# Reading an antibody interface, one trial at a time

Let us begin with a single aspartate. It sat on a helix of the target, and three neighboring residues of one antibody loop crowded around it. An acid in the middle of an otherwise rather greasy patch asks a good deal of a binder, and much of this talk circled back to it.

The target was a Nuclear transport factor 2 family protein from Actinomycetes, and the binder was an antibody Fv. The structures were computed models, and each effect on binding reported here came from a computed judgment of the interface, not from an experiment.

Target sequence: MSIAPATDLEKLADRYVEAYNTGDYDSLQELLDENVRMRHFPRGVDNSGSRPAIQMMRDFTAILPDKGFSKRSLIKQVSPDSVVIRHVWGGTPLADVPGFGEKGKLIALELATFMTFAEGRLVDYQDFG

Starting design, heavy then light chain: VH: EVQLVESGGGLVKPGGSLKLSCTASGFTVSDYIMSWVRQTPEKRLEWVAFIIPLGGITYYPDTVKGRFTISRDNAENTLYLQMSSLKSEDTAIYYCARGEDLYAEYWGLGTTLTVSS VL: DIQMTQSPSSLSASLGGRVTITCKASQDIRRNVAWYQHKPGKGPRLLIHYASRLQPGIPSRFSGSGSGRDYSFSISNLEPEDVATYYCLQYRIGTSFGAGTKLELK

In silico complex, binder last:
Amino acid sequence: MSIAPATDLEKLADRYVEAYNTGDYDSLQELLDENVRMRHFPRGVDNSGSRPAIQMMRDFTAILPDKGFSKRSLIKQVSPDSVVIRHVWGGTPLADVPGFGEKGKLIALELATFMTFAEGRLVDYQDFG
Amino acid sequence: EVQLVESGGGLVKPGGSLKLSCTASGFTVSDYIMSWVRQTPEKRLEWVAFIIPLGGITYYPDTVKGRFTISRDNAENTLYLQMSSLKSEDTAIYYCARGEDLYAEYWGLGTTLTVSS
Amino acid sequence: DIQMTQSPSSLSASLGGRVTITCKASQDIRRNVAWYQHKPGKGPRLLIHYASRLQPGIPSRFSGSGSGRDYSFSISNLEPEDVATYYCLQYRIGTSFGAGTKLELK
């Protein structure tokens, strides 16, 4: 089982997680293709484009300041252009988020995250869990 | 051209109420994190409210919670701060601010509230 | 709440000189620090975000650095227009400003 990135694509996926966890949205903007598609299947989130995706992340930072990915159990390149990560996304909301979470109650989502890259940029992102 | 123009400041007695307005141009207020920030007579800056695009969720520090309400009117492209139960400690210059994040990039010139007997 | 301890409260420096202002957070803020310049009668002006990234149009004589809890802001080659009060802001959890540093020229 691998939790440290070994391949160049695995290192790129790891850079995404680090930038997300630290709130480095300038670095995230550079990592995302302008037309990236980001989907979160259990919750029906489907963003097209890097600007809407980044804005949603900033909005979540404002109300879930401790949000982030943790407890990685797997990072693995599964095809020439794709990486899967098994980890947890979580955060504690500062206010009620209708349909998603309650103020003060920890959210913890066990995820399989699939990332597809083209020319060094994230073009597709899918969360299952 | 992004512009933010605050209005509605004035002199109010303790226990009174006042509503501040911030008219925005060059952008749509509902697309950004919008904030009210105040500067006290001691030159301290304090964030007193913000409203985010995601569901219009609002947040307040304990010092104003229950007394201040931030809101927006998308048709008038205007941000509001409704203040009640005003205290002398609320005396400040109130700024309207816009950001993609909690650090705001654009600020108005401010409107002054004085709470005095 | 995260407290930002800003030092010094005031500075006096010569034209062409260099000054450094510090902010210490009460906990790790992962570089989520902004620096503002504020002059009377105007709104605050954002200079730096994410500890070290200059806003567009801000001269390179302004700089920022730091990590964890400890952050610094410097102005080199001081000019008369740099007379202002400077504030740090953490935006890791809500927002909180440092108390400010008033810069004057000798």

Binder residues carry the prefix H: (heavy) or L: (light), numbered sequentially along each chain; residues without a prefix belong to the target. The aspartate was D59. Around it lay F60, A62 and I63, with the basic R58 beside them and the acidic D24 and D26 on a nearby stretch. In the starting model, CDR-H2 covered D59 and its greasy neighbors, CDR-H3 met R58 and R51, and the light chain reached N21, D24, D26 and P65. This starting design was the first reference.

## Trial 1: H:I52E

The first mutation replaced an isoleucine in CDR-H2 with glutamate, and it was computed to be strongly unfavorable. In the reference, H:I52 packed against D59 and I63. The model could not place H:E52 with any confidence, so there were no new contacts to read. A likely reason is charge: glutamate put a negative group where an oily one had been, close to the negative D59. The reference stood.

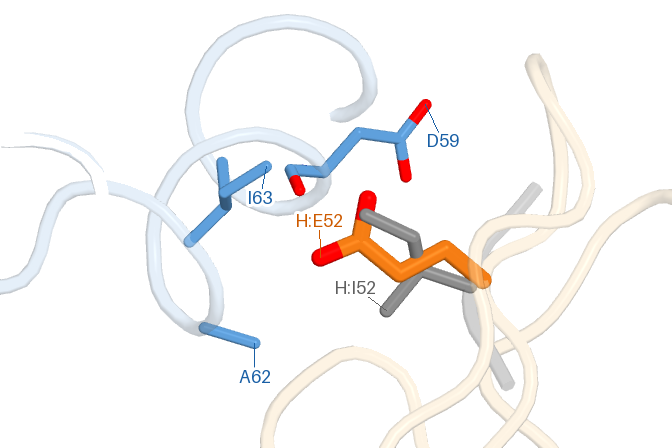
Close-up of H:I52E, with the old side chain in gray, the new one in orange and the target's D59, A62 and I63 in blue. In every panel, a dashed line is a polar contact in that particular model; the text counts only contacts that most of the models share.

## Trial 2: H:L54A

Two positions along the same loop, leucine became alanine. Predicted binding was reduced, plainly though not drastically. H:L54 had packed on D59 and F60, while its backbone hydrogen-bonded to D59. H:A54 kept only a slight touch on D59, and the backbone bond was gone. The simplest inference is size: alanine was too short to fill the space that leucine had occupied. The starting design remained the reference.

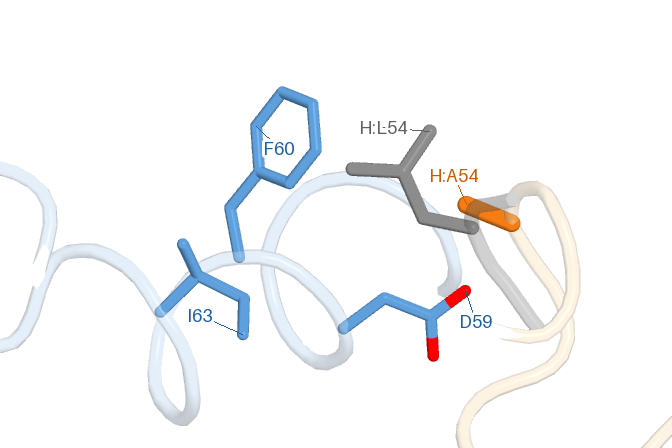
Close-up of H:L54A with the target's D59, F60 and I63.

## Trial 3: H:D101I

In CDR-H3, an aspartate gave way to isoleucine, and the change was predicted to be highly damaging. H:D101 had packed on R58 and formed a salt bridge with it. H:I101 packed on Y25 and T61 instead. Its neighbor H:E100 swung over to make a salt bridge with R58, but gave up its salt bridge with R51 and its backbone hydrogen bond to Q55. The likely cost was the lost negative charge at 101, which the neighbor's shift did not seem to repay. The mutation was dropped.

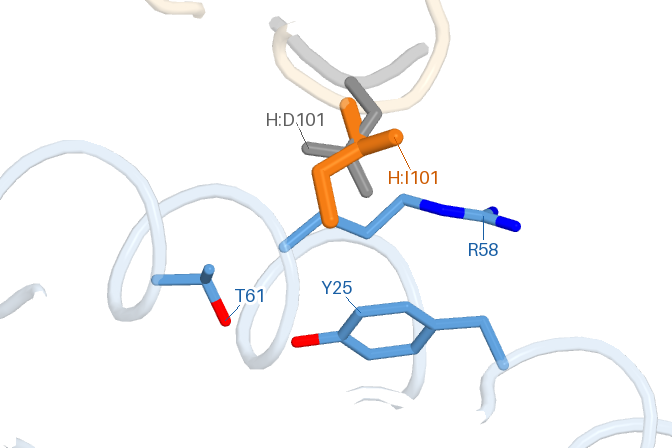
Close-up of H:D101I with the target's Y25, R58 and T61.

## Trial 4: H:E100K

That neighbor was itself the next position, with its glutamate reversed to lysine. Computed binding went down by a clear margin. In the reference, H:E100 formed a salt bridge with R51, and its backbone hydrogen-bonded to Q55. H:K100 did neither, and only grazed Q55 and R58. A positive side chain near two arginines probably met repulsion where the acid had met attraction. The reference was again unchanged.

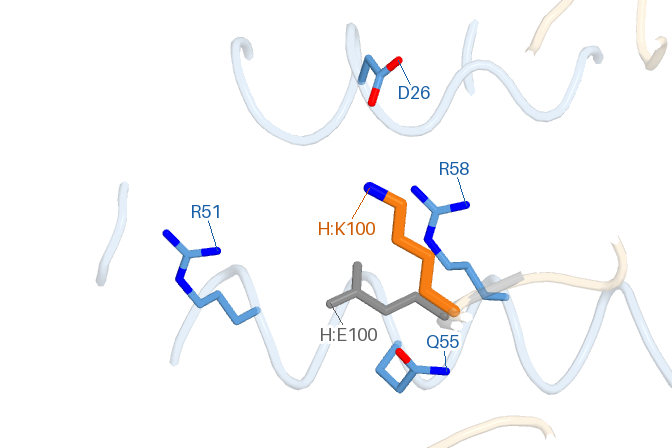
Close-up of H:E100K with the target's D26, R51, Q55 and R58.

## Trial 5: H:I33F

In CDR-H1, isoleucine became phenylalanine, and this mutation was computed to be favorable, a clear gain. H:I33 had made only light contact with D59 and A62. H:F33 packed firmly on both and on R58 as well. The backbone hydrogen bond from H:E100 to Q55 disappeared, yet the balance still came out ahead. The larger aromatic ring probably filled space that isoleucine had left open. H:I33F was carried forward, and the design containing it became the reference.

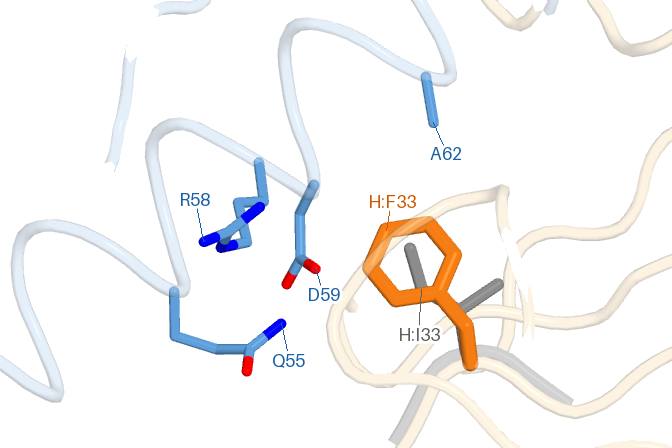
Close-up of H:I33F with the target's Q55, R58, D59 and A62.

## Trial 6: H:I52H

Back in CDR-H2, position 52 took a histidine. Predicted binding was sharply reduced. The isoleucine had been packing on D59 and I63, and the model offered no trustworthy placement for the histidine that replaced it. One could have hoped for a polar partner to D59, but none could be read from this model. Histidine's polar ring was probably a poor substitute for an oily side chain beside I63. The reference kept its isoleucine.

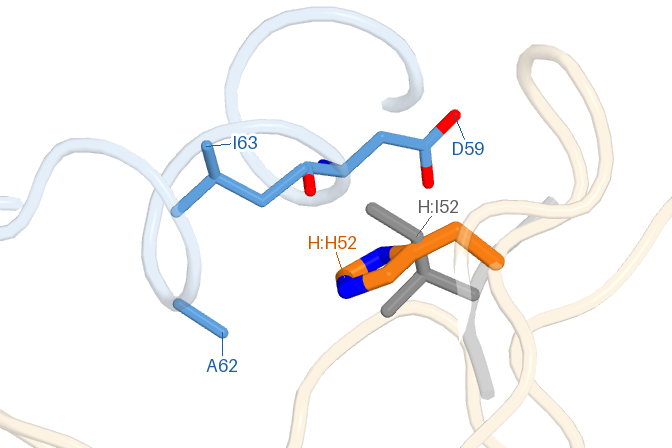
Close-up of H:I52H with the target's D59, A62 and I63.

## Trial 7: H:D101P

Position 101 in CDR-H3 came up again, this time with proline. The mutation was predicted to diminish binding severely. The aspartate's packing and salt bridge with R58 were what stood to be lost, and the model gave no reliable position for H:P101. Proline carries no charge to offer an arginine, which is probably part of the problem; it also restricts the backbone, so the loop's shape may have suffered too. The aspartate stayed.

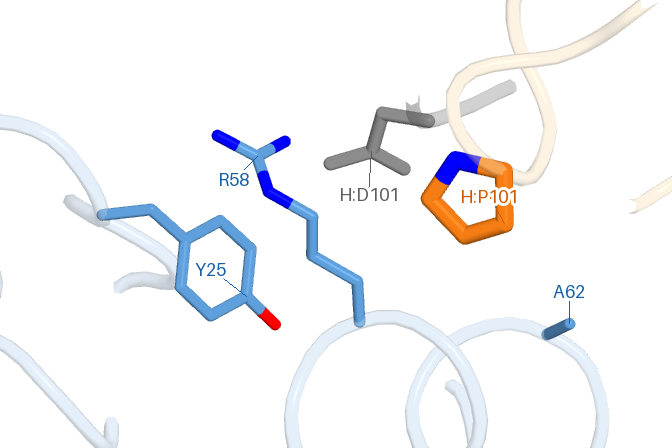
Close-up of H:D101P with the target's Y25, R58 and A62.

## Trial 8: H:I52G

Glycine at position 52 removed the side chain altogether. This was computed to be unfavorable, a plain loss. H:G52 held no lasting contact with the target, where H:I52 had packed on D59 and I63. The surroundings rearranged: H:L54 reached I63, H:I57 reached A62 and L:Y50 packed on T22, while H:L54 lost its backbone bond to D59 and H:L102 left A62. The new contacts apparently could not make up for the missing oily bulk. The reference was not replaced.

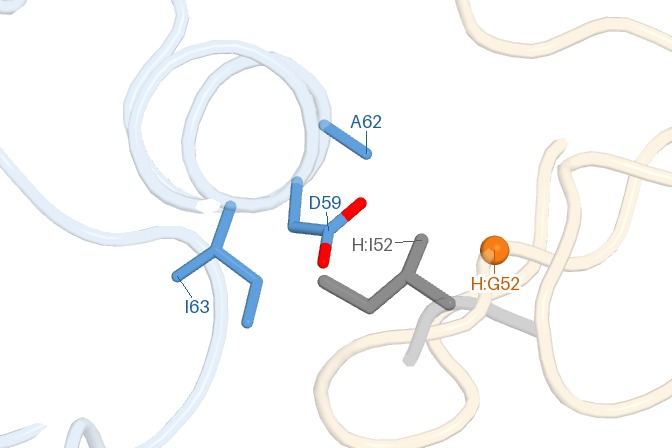
Close-up of H:I52G with the target's D59, A62 and I63.

## Trial 9: H:P53K

Next door in CDR-H2, proline became lysine, and predicted binding was reduced. A lysine near D59 sounds like an easy salt bridge, but none appeared. H:P53 had packed on D59; H:K53 packed on Q55 instead. H:I52 also moved its packing from D59 to A62. Even the easing of a like-charge approach between H:K65 and the target's K103 did not rescue the design. Perhaps the long, flexible lysine was simply a poorer fit than compact proline. The proline was retained.

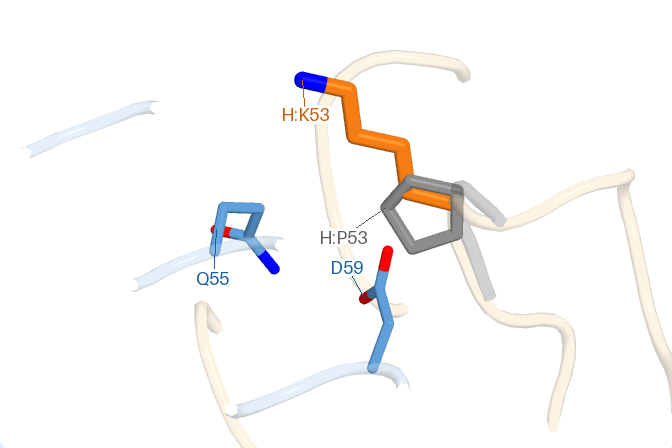
Close-up of H:P53K with the target's Q55 and D59.

## Trial 10: H:F33Y

The phenylalanine now in CDR-H1 was changed to tyrosine, a difference of one hydroxyl group. Computed binding went down, clearly. On paper the tyrosine gained: its side chain hydrogen-bonded to D59 and to the backbone of R58 and D59, and it still packed on R58 and A62. Around it, however, H:I52 and H:P53 stopped packing on D59, and H:L54 lost its backbone bond there. The inference is that the extra polar contacts cost more in neighboring packing than they returned. Phenylalanine remained in the reference.

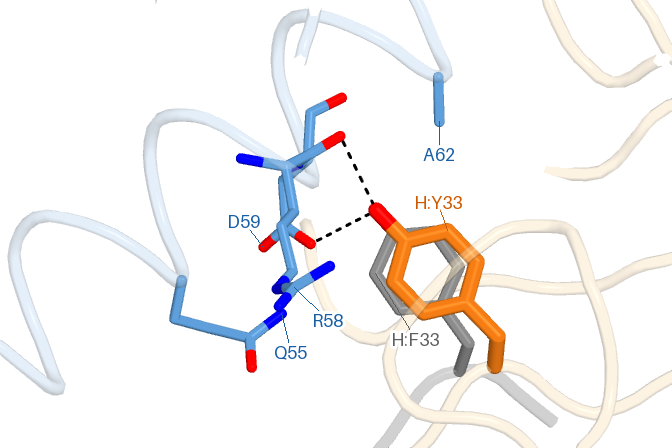
Close-up of H:F33Y with the target's Q55, R58, D59 and A62.

## Trial 11: H:Y103S

Late in CDR-H3, tyrosine was cut down to serine, and the mutation was predicted to be very damaging. The contacts did not explain a drop of that size. H:Y103 had only brushed R58, and H:S103 held nothing steadily, while H:E100 gained packing and a salt bridge with R58. The bulky aromatic ring may have helped support the loop itself, but the contacts cannot confirm that. The tyrosine was kept.

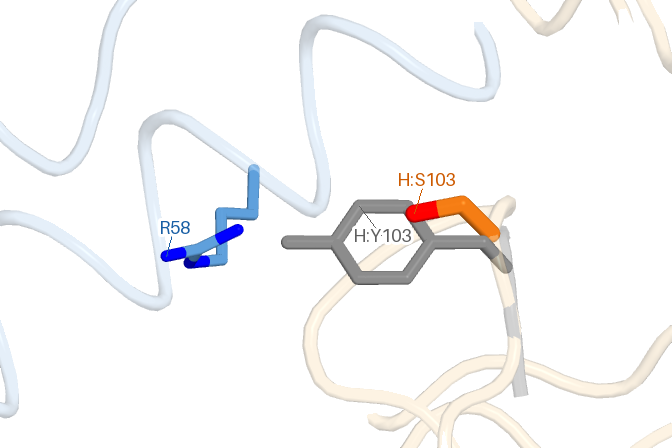
Close-up of H:Y103S with the target's R58.

## Trial 12: H:P53K, H:D101A and L:R92L

Three mutations came together here: lysine at H:53, alanine at H:101, and leucine at L:92 in CDR-L3. Together they were computed to be strongly unfavorable. In the reference, H:P53 packed on D59, H:D101 packed on and bridged to R58, and the side chain of L:R92 hydrogen-bonded to the backbone of P65. None of the three replacements could be placed with confidence. Two of them removed a charge, which may have hurt, but the trial could not divide the blame. All three were set aside.

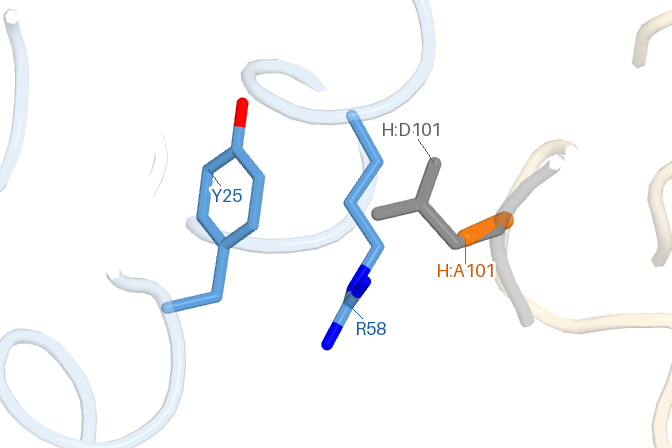
Close-up of H:D101A with the target's Y25 and R58.

## Trial 13: L:G94L

In CDR-L3, glycine became leucine, and predicted binding was improved by a clear step. L:G94 had made no steady contact; L:L94 lightly touched the target's own L94. Elsewhere H:L54 gained packing on I63 but lost its backbone bond to D59, and H:I52 no longer packed on D59. The added oily surface beside a target leucine probably helped, though so light a touch accounts for only part of the gain. L:G94L joined H:I33F in the reference.

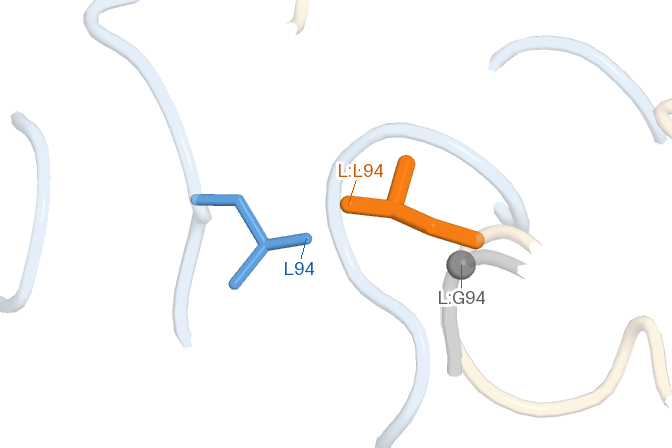
Close-up of L:G94L with the target's L94.

## Trial 14: L:Q55E, L:R92K and L:I93V

Three light-chain mutations arrived at once: glutamate at 55 in CDR-L2, with lysine at 92 and valine at 93 in CDR-L3. The set was predicted to be advantageous, again clearly. Position 55 had no steady contact before or after. L:K92 kept the side-chain hydrogen bond to the backbone of P65, and L:V93 still packed on P65. H:I52 gained packing on A62. Both CDR-L3 swaps conserved chemical character, which fits their contacts surviving, but not the gain itself; no single mutation can claim it. All three entered the reference.

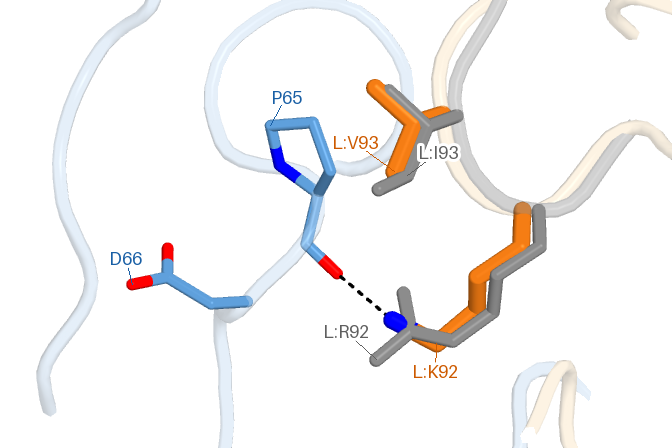
Close-up of L:R92K and L:I93V with the target's P65 and D66.

## Trial 15: H:I57Y, H:Y59V and L:Y50K

This trial combined two mutations in CDR-H2, tyrosine at 57 and valine at 59, with lysine at L:50 in CDR-L2. Computed binding fell steeply. H:I57 had packed on I63; H:Y57 moved to V97 and P98. H:Y59 had packed on L94 and hydrogen-bonded to the backbone of A62, and H:V59 held neither. L:K50 kept its packing on D24 but exchanged a bond to T22's side chain for bonds to the backbone of T22 and G23. Valine's lack of a polar group probably contributed, but the shares could not be separated. The reference was untouched.

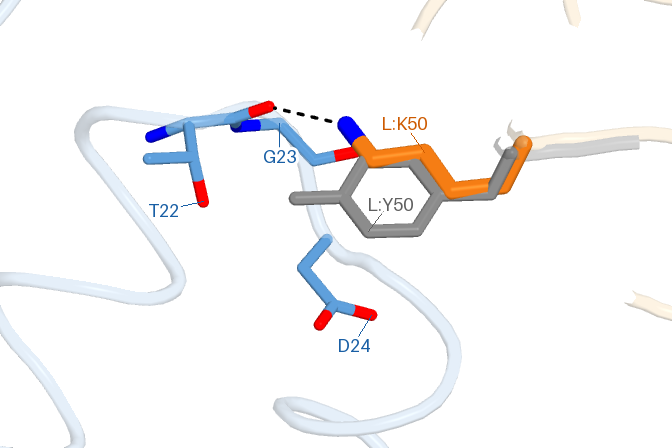
Close-up of L:Y50K with the target's T22, G23 and D24.

## Trial 16: H:L54I, L:Y50N and L:R53Y

Here isoleucine replaced leucine at H:54, while CDR-L2 received asparagine at 50 and tyrosine at 53. The combination was predicted to be severely damaging. H:I54 still packed on D59 and F60 but lost I63. L:N50 held none of the tyrosine's contacts with T22 and D24. L:Y53 packed on D26 without the arginine's salt bridges to D24 and D26. Losing a positive charge opposite two acids was probably costly, though the trial isolated none of the three. They were not carried forward.

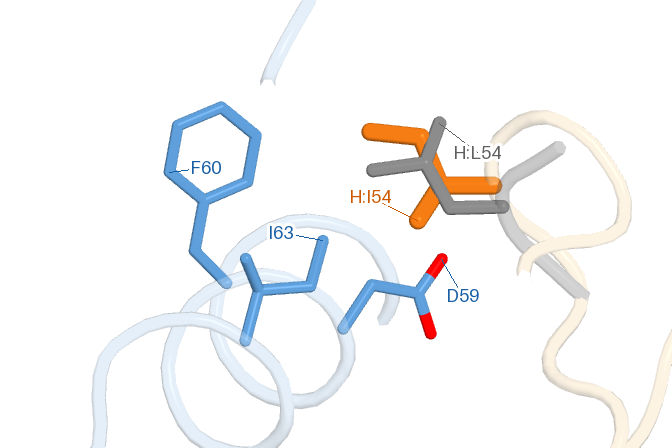
Close-up of H:L54I with the target's D59, F60 and I63.

## The final design

The best design was therefore the one that emerged from trial 14, carrying H:I33F, L:G94L, L:Q55E, L:R92K and L:I93V. Its predicted binding was greatly improved over the starting design. Whether it binds in reality is unknown.

Final design, heavy then light chain: VH: EVQLVESGGGLVKPGGSLKLSCTASGFTVSDYFMSWVRQTPEKRLEWVAFIIPLGGITYYPDTVKGRFTISRDNAENTLYLQMSSLKSEDTAIYYCARGEDLYAEYWGLGTTLTVSS VL: DIQMTQSPSSLSASLGGRVTITCKASQDIRRNVAWYQHKPGKGPRLLIHYASRLEPGIPSRFSGSGSGRDYSFSISNLEPEDVATYYCLQYKVLTSFGAGTKLELK

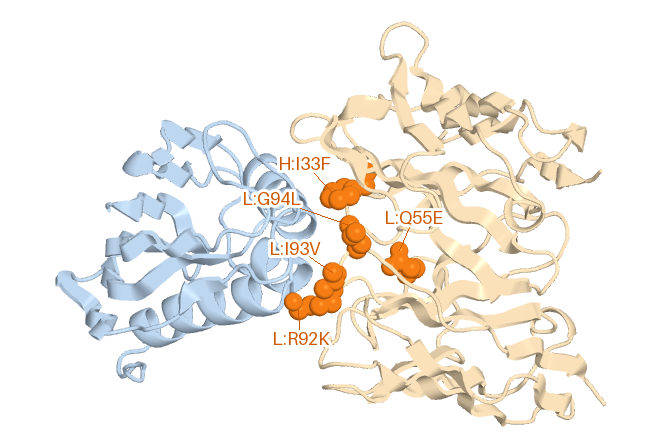
The whole final complex, with the target in pale blue, the binder in pale orange and the side chains that differ from the start as orange spheres.

## What this target wants from a binder

The predictions favored an oily CDR-H2 against D59, F60, A62 and I63. Position H:52 wanted isoleucine's bulk: glycine was a loss, and glutamate and histidine were worse. H:54 favored leucine over alanine; isoleucine failed only in company, so its own effect stayed open. H:53 favored compact proline over lysine. At H:33, a large, purely oily ring did best, ahead of both isoleucine and tyrosine.

R58 called for an acid at H:101. Isoleucine and proline each failed there alone, and alanine failed within a set. H:100 favored glutamate over lysine, although its contacts shifted between models and were absent from the final one. H:Y103 seemed worth keeping for reasons the contacts did not show.

On the light chain, L:R53 faced D24 and D26 with a fitting positive charge, and L:Y50 met T22 and D24; changes at both were tried only in combinations, so their importance is likely rather than shown. Near P65, lysine at L:92 and valine at L:93 were compatible with a gain, and leucine at L:94 brought one by itself.

What the predictions warned against was polar or charged groups in the greasy center, lost acids opposite R58, and the assumption that one more hydrogen bond must help when the packing around D59 pays for it.